# Tuning a helical minibinder against V-type ATP synthase subunit F

The target, V-type ATP synthase subunit F from Eubacteriales: MRYKIAAMGRPDEVFPFLQIGIDTFAPEGGNALSRQVAGLVKEGYALFFVSQDCLAKNPALLSSYDHHPSVTIVPIPGLVSEQSLGLERIQSMVEKALGQNIL

The starting design, a minibinder of 73 residues: SEEERREIVALLIVLYGQLEWLERASKNPRIREIAYEAAERTKRRIMELLGIESEEDADRFVDRALEELRRSQ

Here is the predicted structure of the unmutated complex.
Amino acid sequence: MRYKIAAMGRPDEVFPFLQIGIDTFAPEGGNALSRQVAGLVKEGYALFFVSQDCLAKNPALLSSYDHHPSVTIVPIPGLVSEQSLGLERIQSMVEKALGQNIL
Amino acid sequence: SEEERREIVALLIVLYGQLEWLERASKNPRIREIAYEAAERTKRRIMELLGIESEEDADRFVDRALEELRRSQ
């Protein structure tokens, strides 16, 4: 497809995206992040998954693209968070599937 | 390692759910197309890591896992 997906965050935050061939980037600090995103948009990236920590430190980034006709920024809080019992339950289901070699 | 594979698959399942939601909820048709394609790639990777050859079996497993996530949150 002509549209690209970018994932931006620490290596552990973007690792799942690497597993499916999505380009990953270390977010630049401070005001450089906005320029980094704008540069990637010029390269054809349309969907950005950005770490929650990065967005919290750069709150204007989301609002800058709220009304953009072709670019969307989505936080990665639920993908890399270890906060919920739900994630632990999913990991247990995976462990059973791998150990039993069934489905 | 086995622990790493388990964690990767769990994270891919969470990613799959978010991509499916984005595909259905986005008002931008280009984003819906991108999300659909990314979701399909995610499902294929989950199948590879779990050794599932049937798409139907993968759909059932992923749907159960996502339902457990919803009930836990």

The binder's three helices covered a broad, mostly hydrophobic site. Helix 1 lay against target F15, P16, F17 and Q19 and reached the strand residues L47, F49 and V74. Helix 2 ran past target Y3, I5, I20 and T72. Helix 3 and the beginning of helix 1 flanked the target's C-terminal helix, which presented I90, M93 and V94.

Every structure and binding outcome described here was computed rather than measured, so each is at best a plausible estimate. Each variant was made from the running best, initially the starting design, and compared with it. Mutations always refer to the binder.

## 1. A10->V

A10->V left predicted affinity about the same. On helix 1, alanine had touched target I90 and Q91, and the larger valine also reached V94. Nearby, however, binder I13 lost its contact with target I90, so gains and losses may have cancelled. The starting design remained the running best.

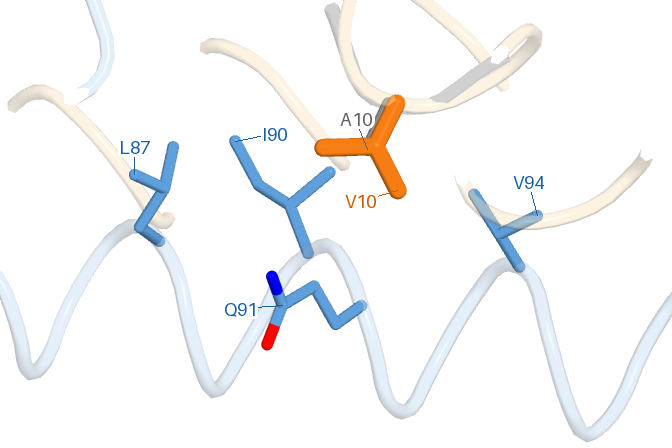
A10->V is shown with the old side chain in gray, the new one in orange, and target L87, I90, Q91 and V94 in blue. Dashes in these pictures mark polar contacts in a single prediction; the text goes by what most predictions agree on, which may be fewer bonds.

## 2. L15->Y

The L15->Y variant was predicted to bind worse and was dropped. Leucine, in the middle of helix 1, had rested against target F17. Tyrosine could not be placed reliably, so its contacts offered no explanation. A rigid ring with a polar tip may have been hard to accommodate there.

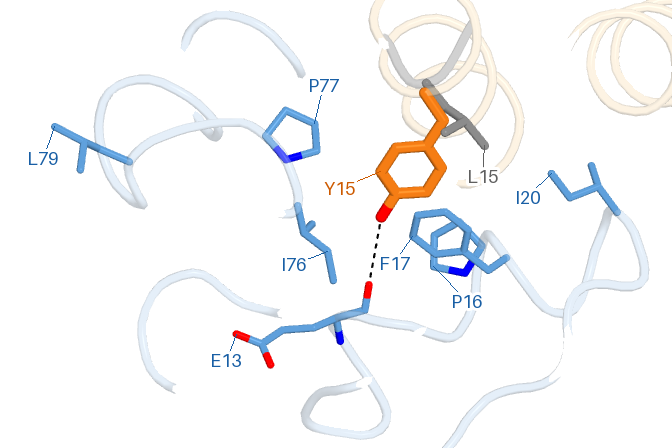
L15->Y is shown among target residues including P16, F17, I20 and L79.

## 3. L50->I

Computed binding hardly moved with L50->I, which was not kept. At the end of helix 2, both isomers touched target L98, suggesting that this hydrophobic contact was indifferent to where the side chain branched.

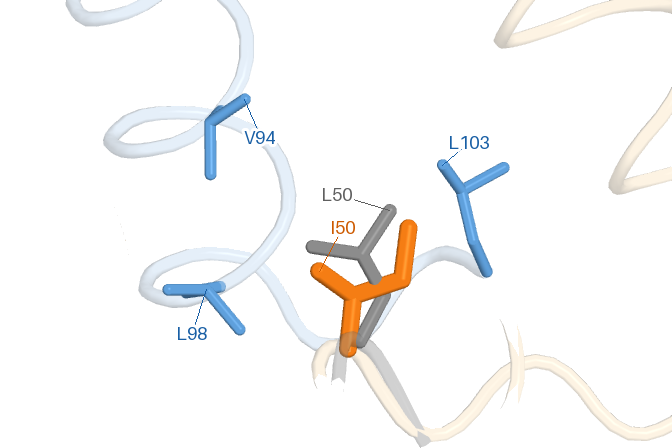
L50->I is shown beside target V94, L98 and L103.

## 4. Q18->W

With Q18->W, predicted affinity rose sharply. The glutamine on helix 1 had only grazed target F49, V74 and P75. Tryptophan settled against F17, F49, V74, I76, P77 and L79, bridging a helix, the sheet and a loop of the target. Its broad indole ring probably filled a hydrophobic hollow that the slimmer, polar glutamine had left largely open.

Neighboring contacts shifted too: binder L15 gained target P16, while binder L19 and L22 lost target F49 and L47, respectively. The variant became the running best.

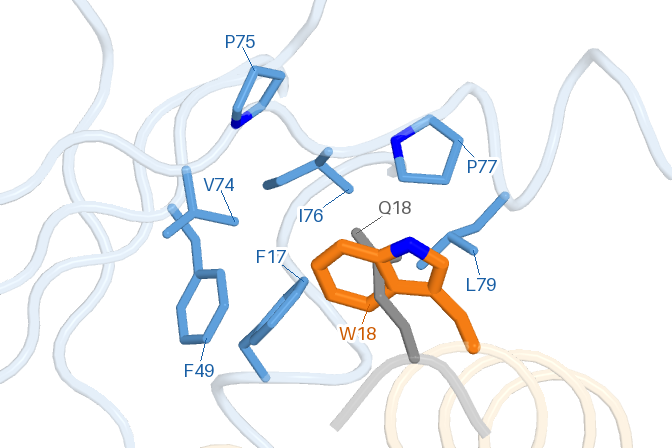
Q18->W is shown with target F17, F49, V74, P75, I76, P77 and L79.

## 5. I8->T

I8->T was expected to help, and it was carried forward alongside W18. Both side chains, early in helix 1, touched target F15 and Q19, so the contacts did not explain the gain. One possibility is that a smaller, more polar residue was a better neighbor for the amide of target Q19.

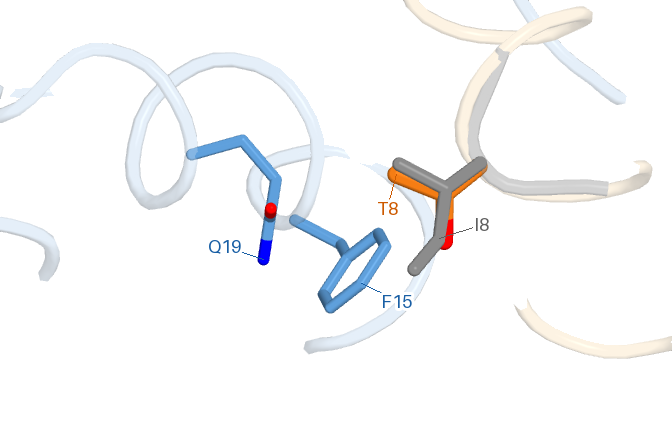
I8->T is shown next to target F15 and Q19.

## 6. F61->L

F61->L made no clear difference to predicted affinity. From helix 3, phenylalanine had spanned target M93, V94, A97 and L103, whereas leucine reached only L103. Binder L50 picked up target V94 as binder R6 released it. The ring's wider reach was apparently dispensable, although F61 stayed in the running best.

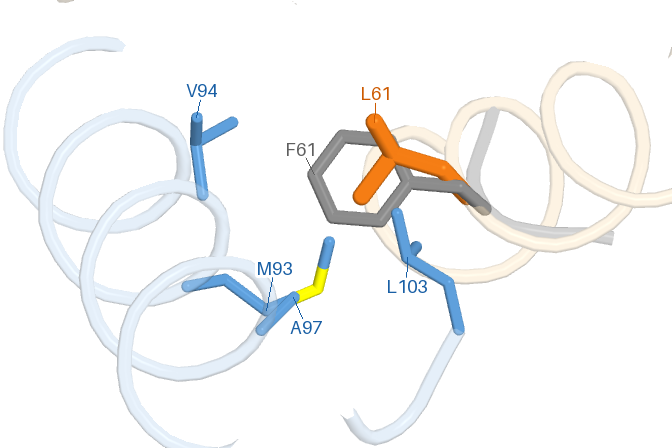
F61->L is shown against target M93, V94, A97 and L103.

## 7. I34->L

Computed binding went down steeply with I34->L. Isoleucine on helix 2 had covered target Y3, I5, L47 and F49; leucine kept the others but lost F49. Binder W18 also lost target F17 and F49, while binder L19 and L22 regained their earlier contacts with the sheet.

Moving the branch one carbon farther from the backbone may have changed how the helices sat on the target, unsettling the tryptophan. The mutation was discarded.

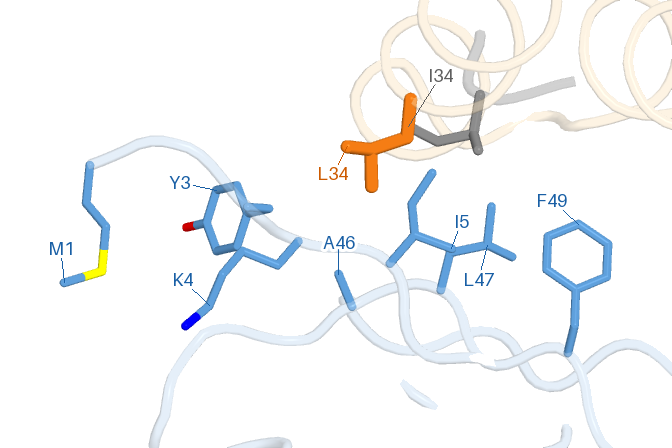
I34->L is shown with target residues including Y3, I5, L47 and F49.

## 8. I31->E

The I31->E variant was predicted to bind about as well as the running best and was not adopted. Near the start of helix 2, glutamate touched target T72 and V74 just as isoleucine had. Its methylene groups presumably supplied the contact while the charge remained exposed to solvent.

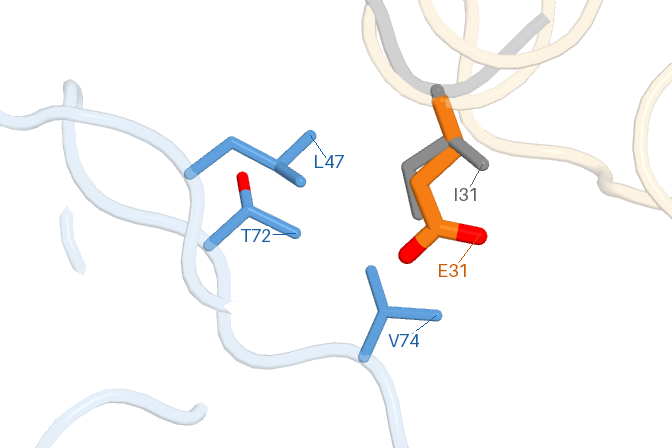
I31->E is shown near target L47, T72 and V74.

## 9. I31->Y

I31->Y caused a large fall in predicted affinity. Tyrosine retained the contacts with target T72 and V74 and even added a hydrogen bond to the backbone of target I73. Farther away, binder R41 lost target M1, and binder L69 lost target Q83. Since glutamate had been tolerated here, the likelier problem was the ring's bulk, which may have displaced the binder. I31 was retained.

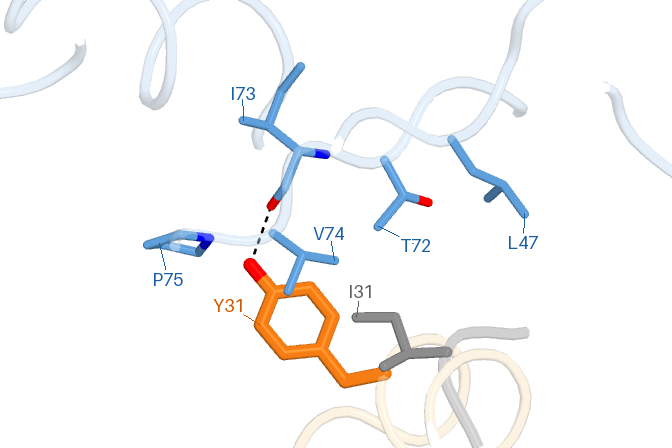
I31->Y is shown with target L47, T72, I73, V74 and P75.

## 10. W21->D + R30->K + I34->V + D57->V

Computed binding went up with W21->D + R30->K + I34->V + D57->V, and the whole set entered the running best.

On helix 2, arginine at position 30 had touched target Y3 and A46 and hydrogen-bonded to the S70 backbone. Lysine preserved these interactions, reached target L47 and T72, and added hydrogen bonds to T72 and the A46 backbone. Valine at position 34, beta-branched like isoleucine, held on to target Y3, I5, L47 and F49.

Position 21 on helix 1 had no stable target contact before or after, and the new V57 on helix 3 merely brushed target L103. Because the mutations arrived together, none could be credited individually.

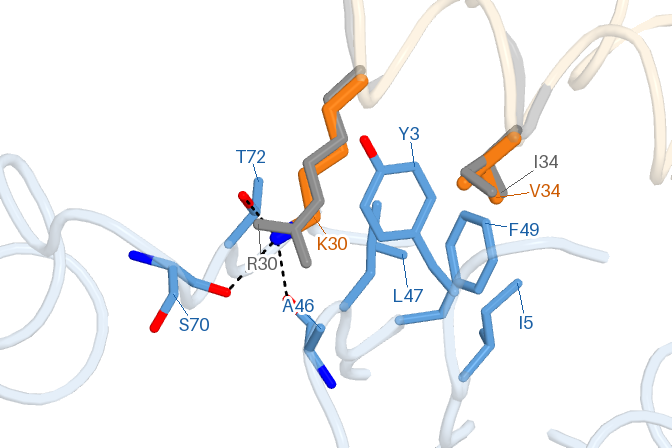
R30->K + I34->V is shown with target Y3, I5, A46, L47, F49, S70 and T72.

## 11. I13->L + E33->D + I52->A + S72->M

Predicted affinity stayed level under I13->L + E33->D + I52->A + S72->M. Binder L13 on helix 1 still met target I90, and binder A52 in the loop still met target L103. The shorter acid at position 33 lost a salt bridge to target R2. At the end of helix 3, methionine extended serine's contact with target R89 to L85 and G86. These effects may have been small or may have offset one another, and the set was not kept.

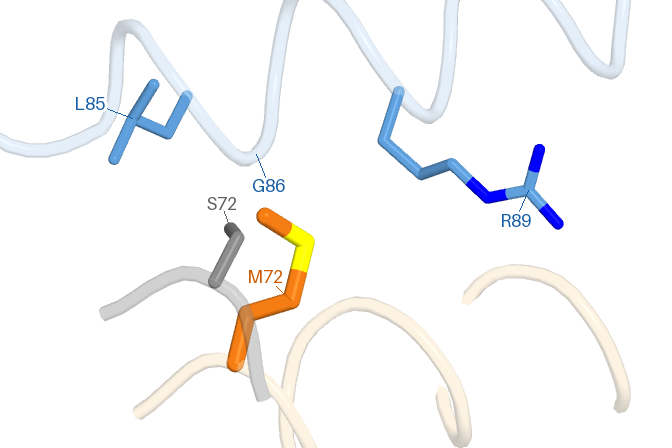
S72->M is shown beside target L85, G86 and R89.

## 12. K30->R

The reversion K30->R was expected neither to help nor to hurt. Arginine made the same hydrogen bonds as lysine, to target T72 and the backbone of A46 and S70, and still lay against Y3 and L47. Either long, basic side chain seemed to suit this spot, which suggested that lysine alone did not account for the gain in variant 10. K30 stayed.

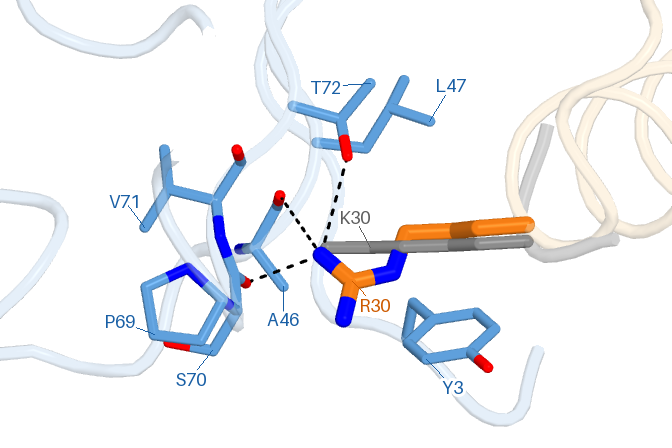
K30->R is shown among target residues including Y3, A46, L47, S70 and T72.

## 13. E20->D

E20->D had little effect on computed binding and was set aside. Neither acid made a lasting contact with the target from this helix 1 position, so shortening the side chain while preserving its charge probably changed little that mattered.

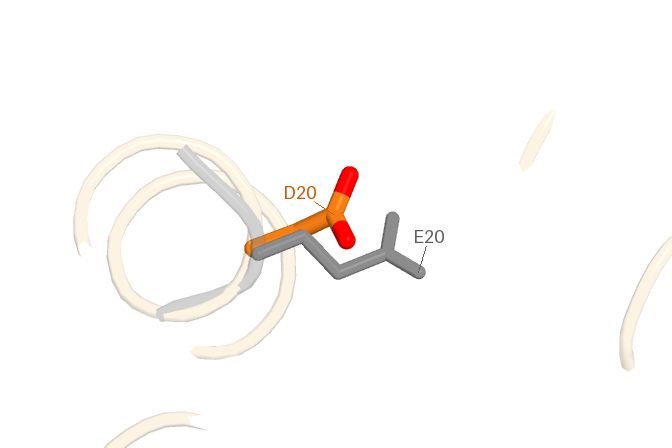
E20->D is shown with no target residue close enough to be drawn.

## 14. T8->S

With T8->S, predicted affinity was essentially unchanged, and threonine remained. Threonine had touched target F15 and Q19, whereas serine only skimmed F15; binder L11 also lost its contact with that ring. Taken with variant 5, this suggested that small size or polarity mattered more at position 8 than close packing.

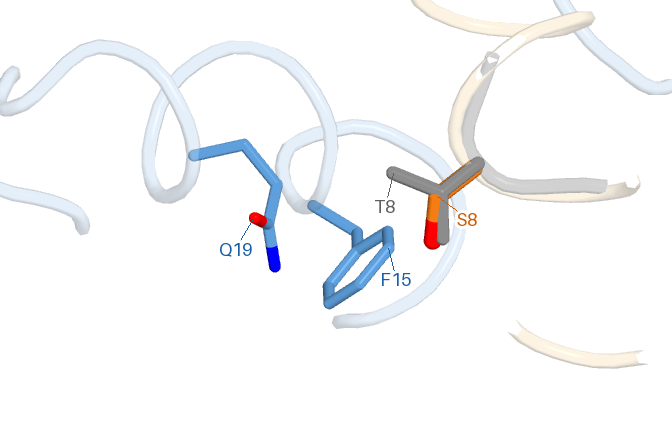
T8->S is shown next to target F15 and Q19.

## 15. E7->D + L12->A + T42->E + R64->E

The combination E7->D + L12->A + T42->E + R64->E was predicted to bind far worse and was rejected. On helix 1, E7 had touched target Q91, and L12 had touched target P16. Binder T42 on helix 2 and R64 on helix 3 had made only glancing contact with target I20 and M93, respectively.

The placement of the new side chains was too uncertain to interpret. Removing leucine's hydrophobic surface or putting acids near nonpolar target residues could have been costly, but no single cause was isolated.

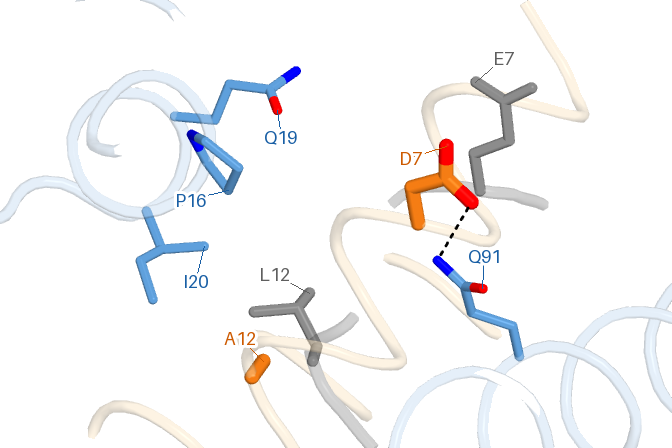
L12->A + E7->D is shown with target P16, Q19, I20 and Q91.

## 16. E33->D

On its own, E33->D left computed binding about where it had been. As in variant 11, the salt bridge from helix 2 to target R2 disappeared, and aspartate scarcely reached R2 or Y3. The ion pair apparently contributed little, as is common when water competes for both charges. The running best kept E33.

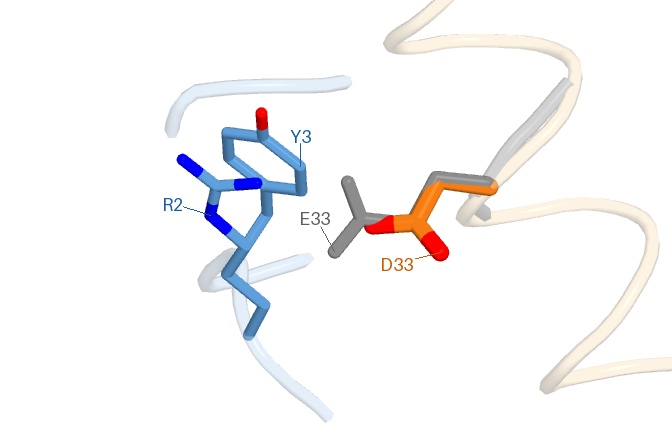
E33->D is shown beside target R2 and Y3.

## 17. L11->Y + V14->Q + W18->E + E37->N

Predicted affinity fell heavily with L11->Y + V14->Q + W18->E + E37->N. Glutamate at position 18 kept only target P77, giving up F17, F49, V74 and I76. Also on helix 1, position 14 exchanged target L79 and L87 for P77, while position 11 kept L87 and traded F15 for P16 and L79. On helix 2, position 37 lost target M1.

Given variant 4, replacing tryptophan with a charge in a hydrophobic hollow was a likely contributor, though the other mutations may have shared the cost. None was carried forward.

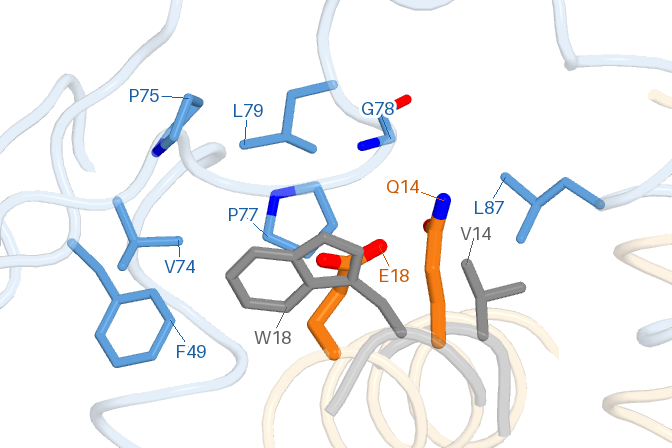
W18->E + V14->Q is shown among target residues including F49, V74, P77, L79 and L87.

## 18. R41->E

The charge reversal R41->E was predicted to bind much like the running best and was not retained. Arginine on helix 2 had touched target M1 and I20 and donated a hydrogen bond to the I20 backbone. Glutamate simply rested against I20, implying that neither that bond nor the positive charge was essential.

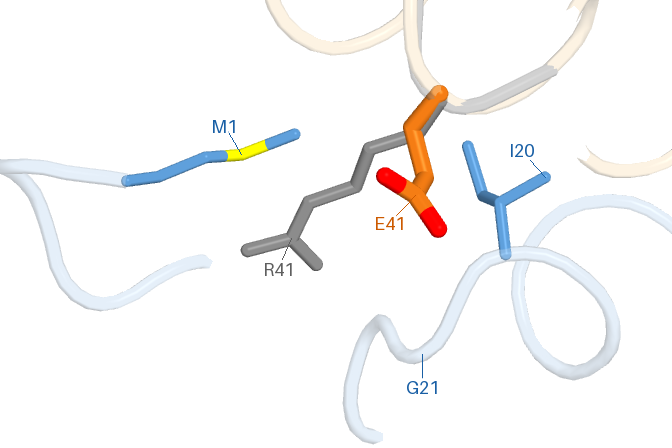
R41->E is shown near target M1, I20 and G21.

## The final design

The best design overall was variant 10: SEEERRETVALLIVLYGWLEDLERASKNPKIREVAYEAAERTKRRIMELLGIESEEVADRFVDRALEELRRSQ

It carried I8->T + Q18->W + W21->D + R30->K + I34->V + D57->V and was predicted to bind far better than the starting design, with a confidently modelled interface.

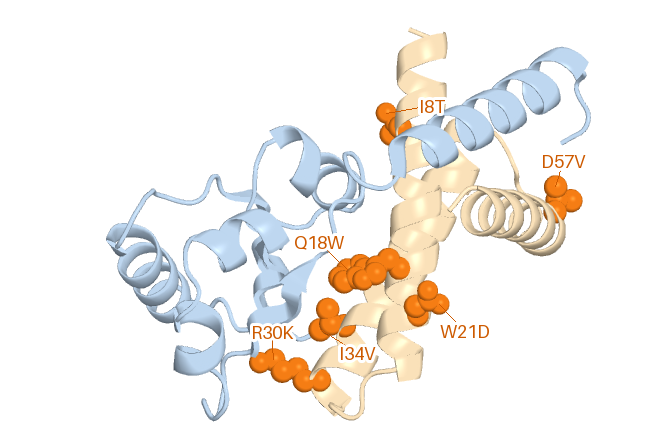
The final complex is shown with the target in pale blue, the binder in pale orange, and the side chains that differ from the start as orange spheres.

## What this target wants from a binder

Above all, the predictions favored a large aromatic residue at binder position 18, where tryptophan lay among target F17, F49, V74, I76 and P77. Next to it on the target's sheet, they favored a beta-branched isoleucine or valine at position 34. Position 8 did best with a small polar residue, and position 30 accepted lysine or arginine as a hydrogen-bond donor to the target backbone.

Binder L11, L12, V14 and L15 continued the hydrophobic face, while A10, I13, F61, A65 and L69 lined the target's C-terminal helix, although most were never varied alone. The salt bridge at position 33 and the hydrogen bond at position 41 appeared optional.

The predictions disfavored leucine at position 34, tyrosine at 15 or 31, and combinations that stripped hydrophobic side chains from helix 1 while adding acids to the interface. Overall, they favored preserving the fit around positions 18 and 34, where even an exchange between isomers could be costly.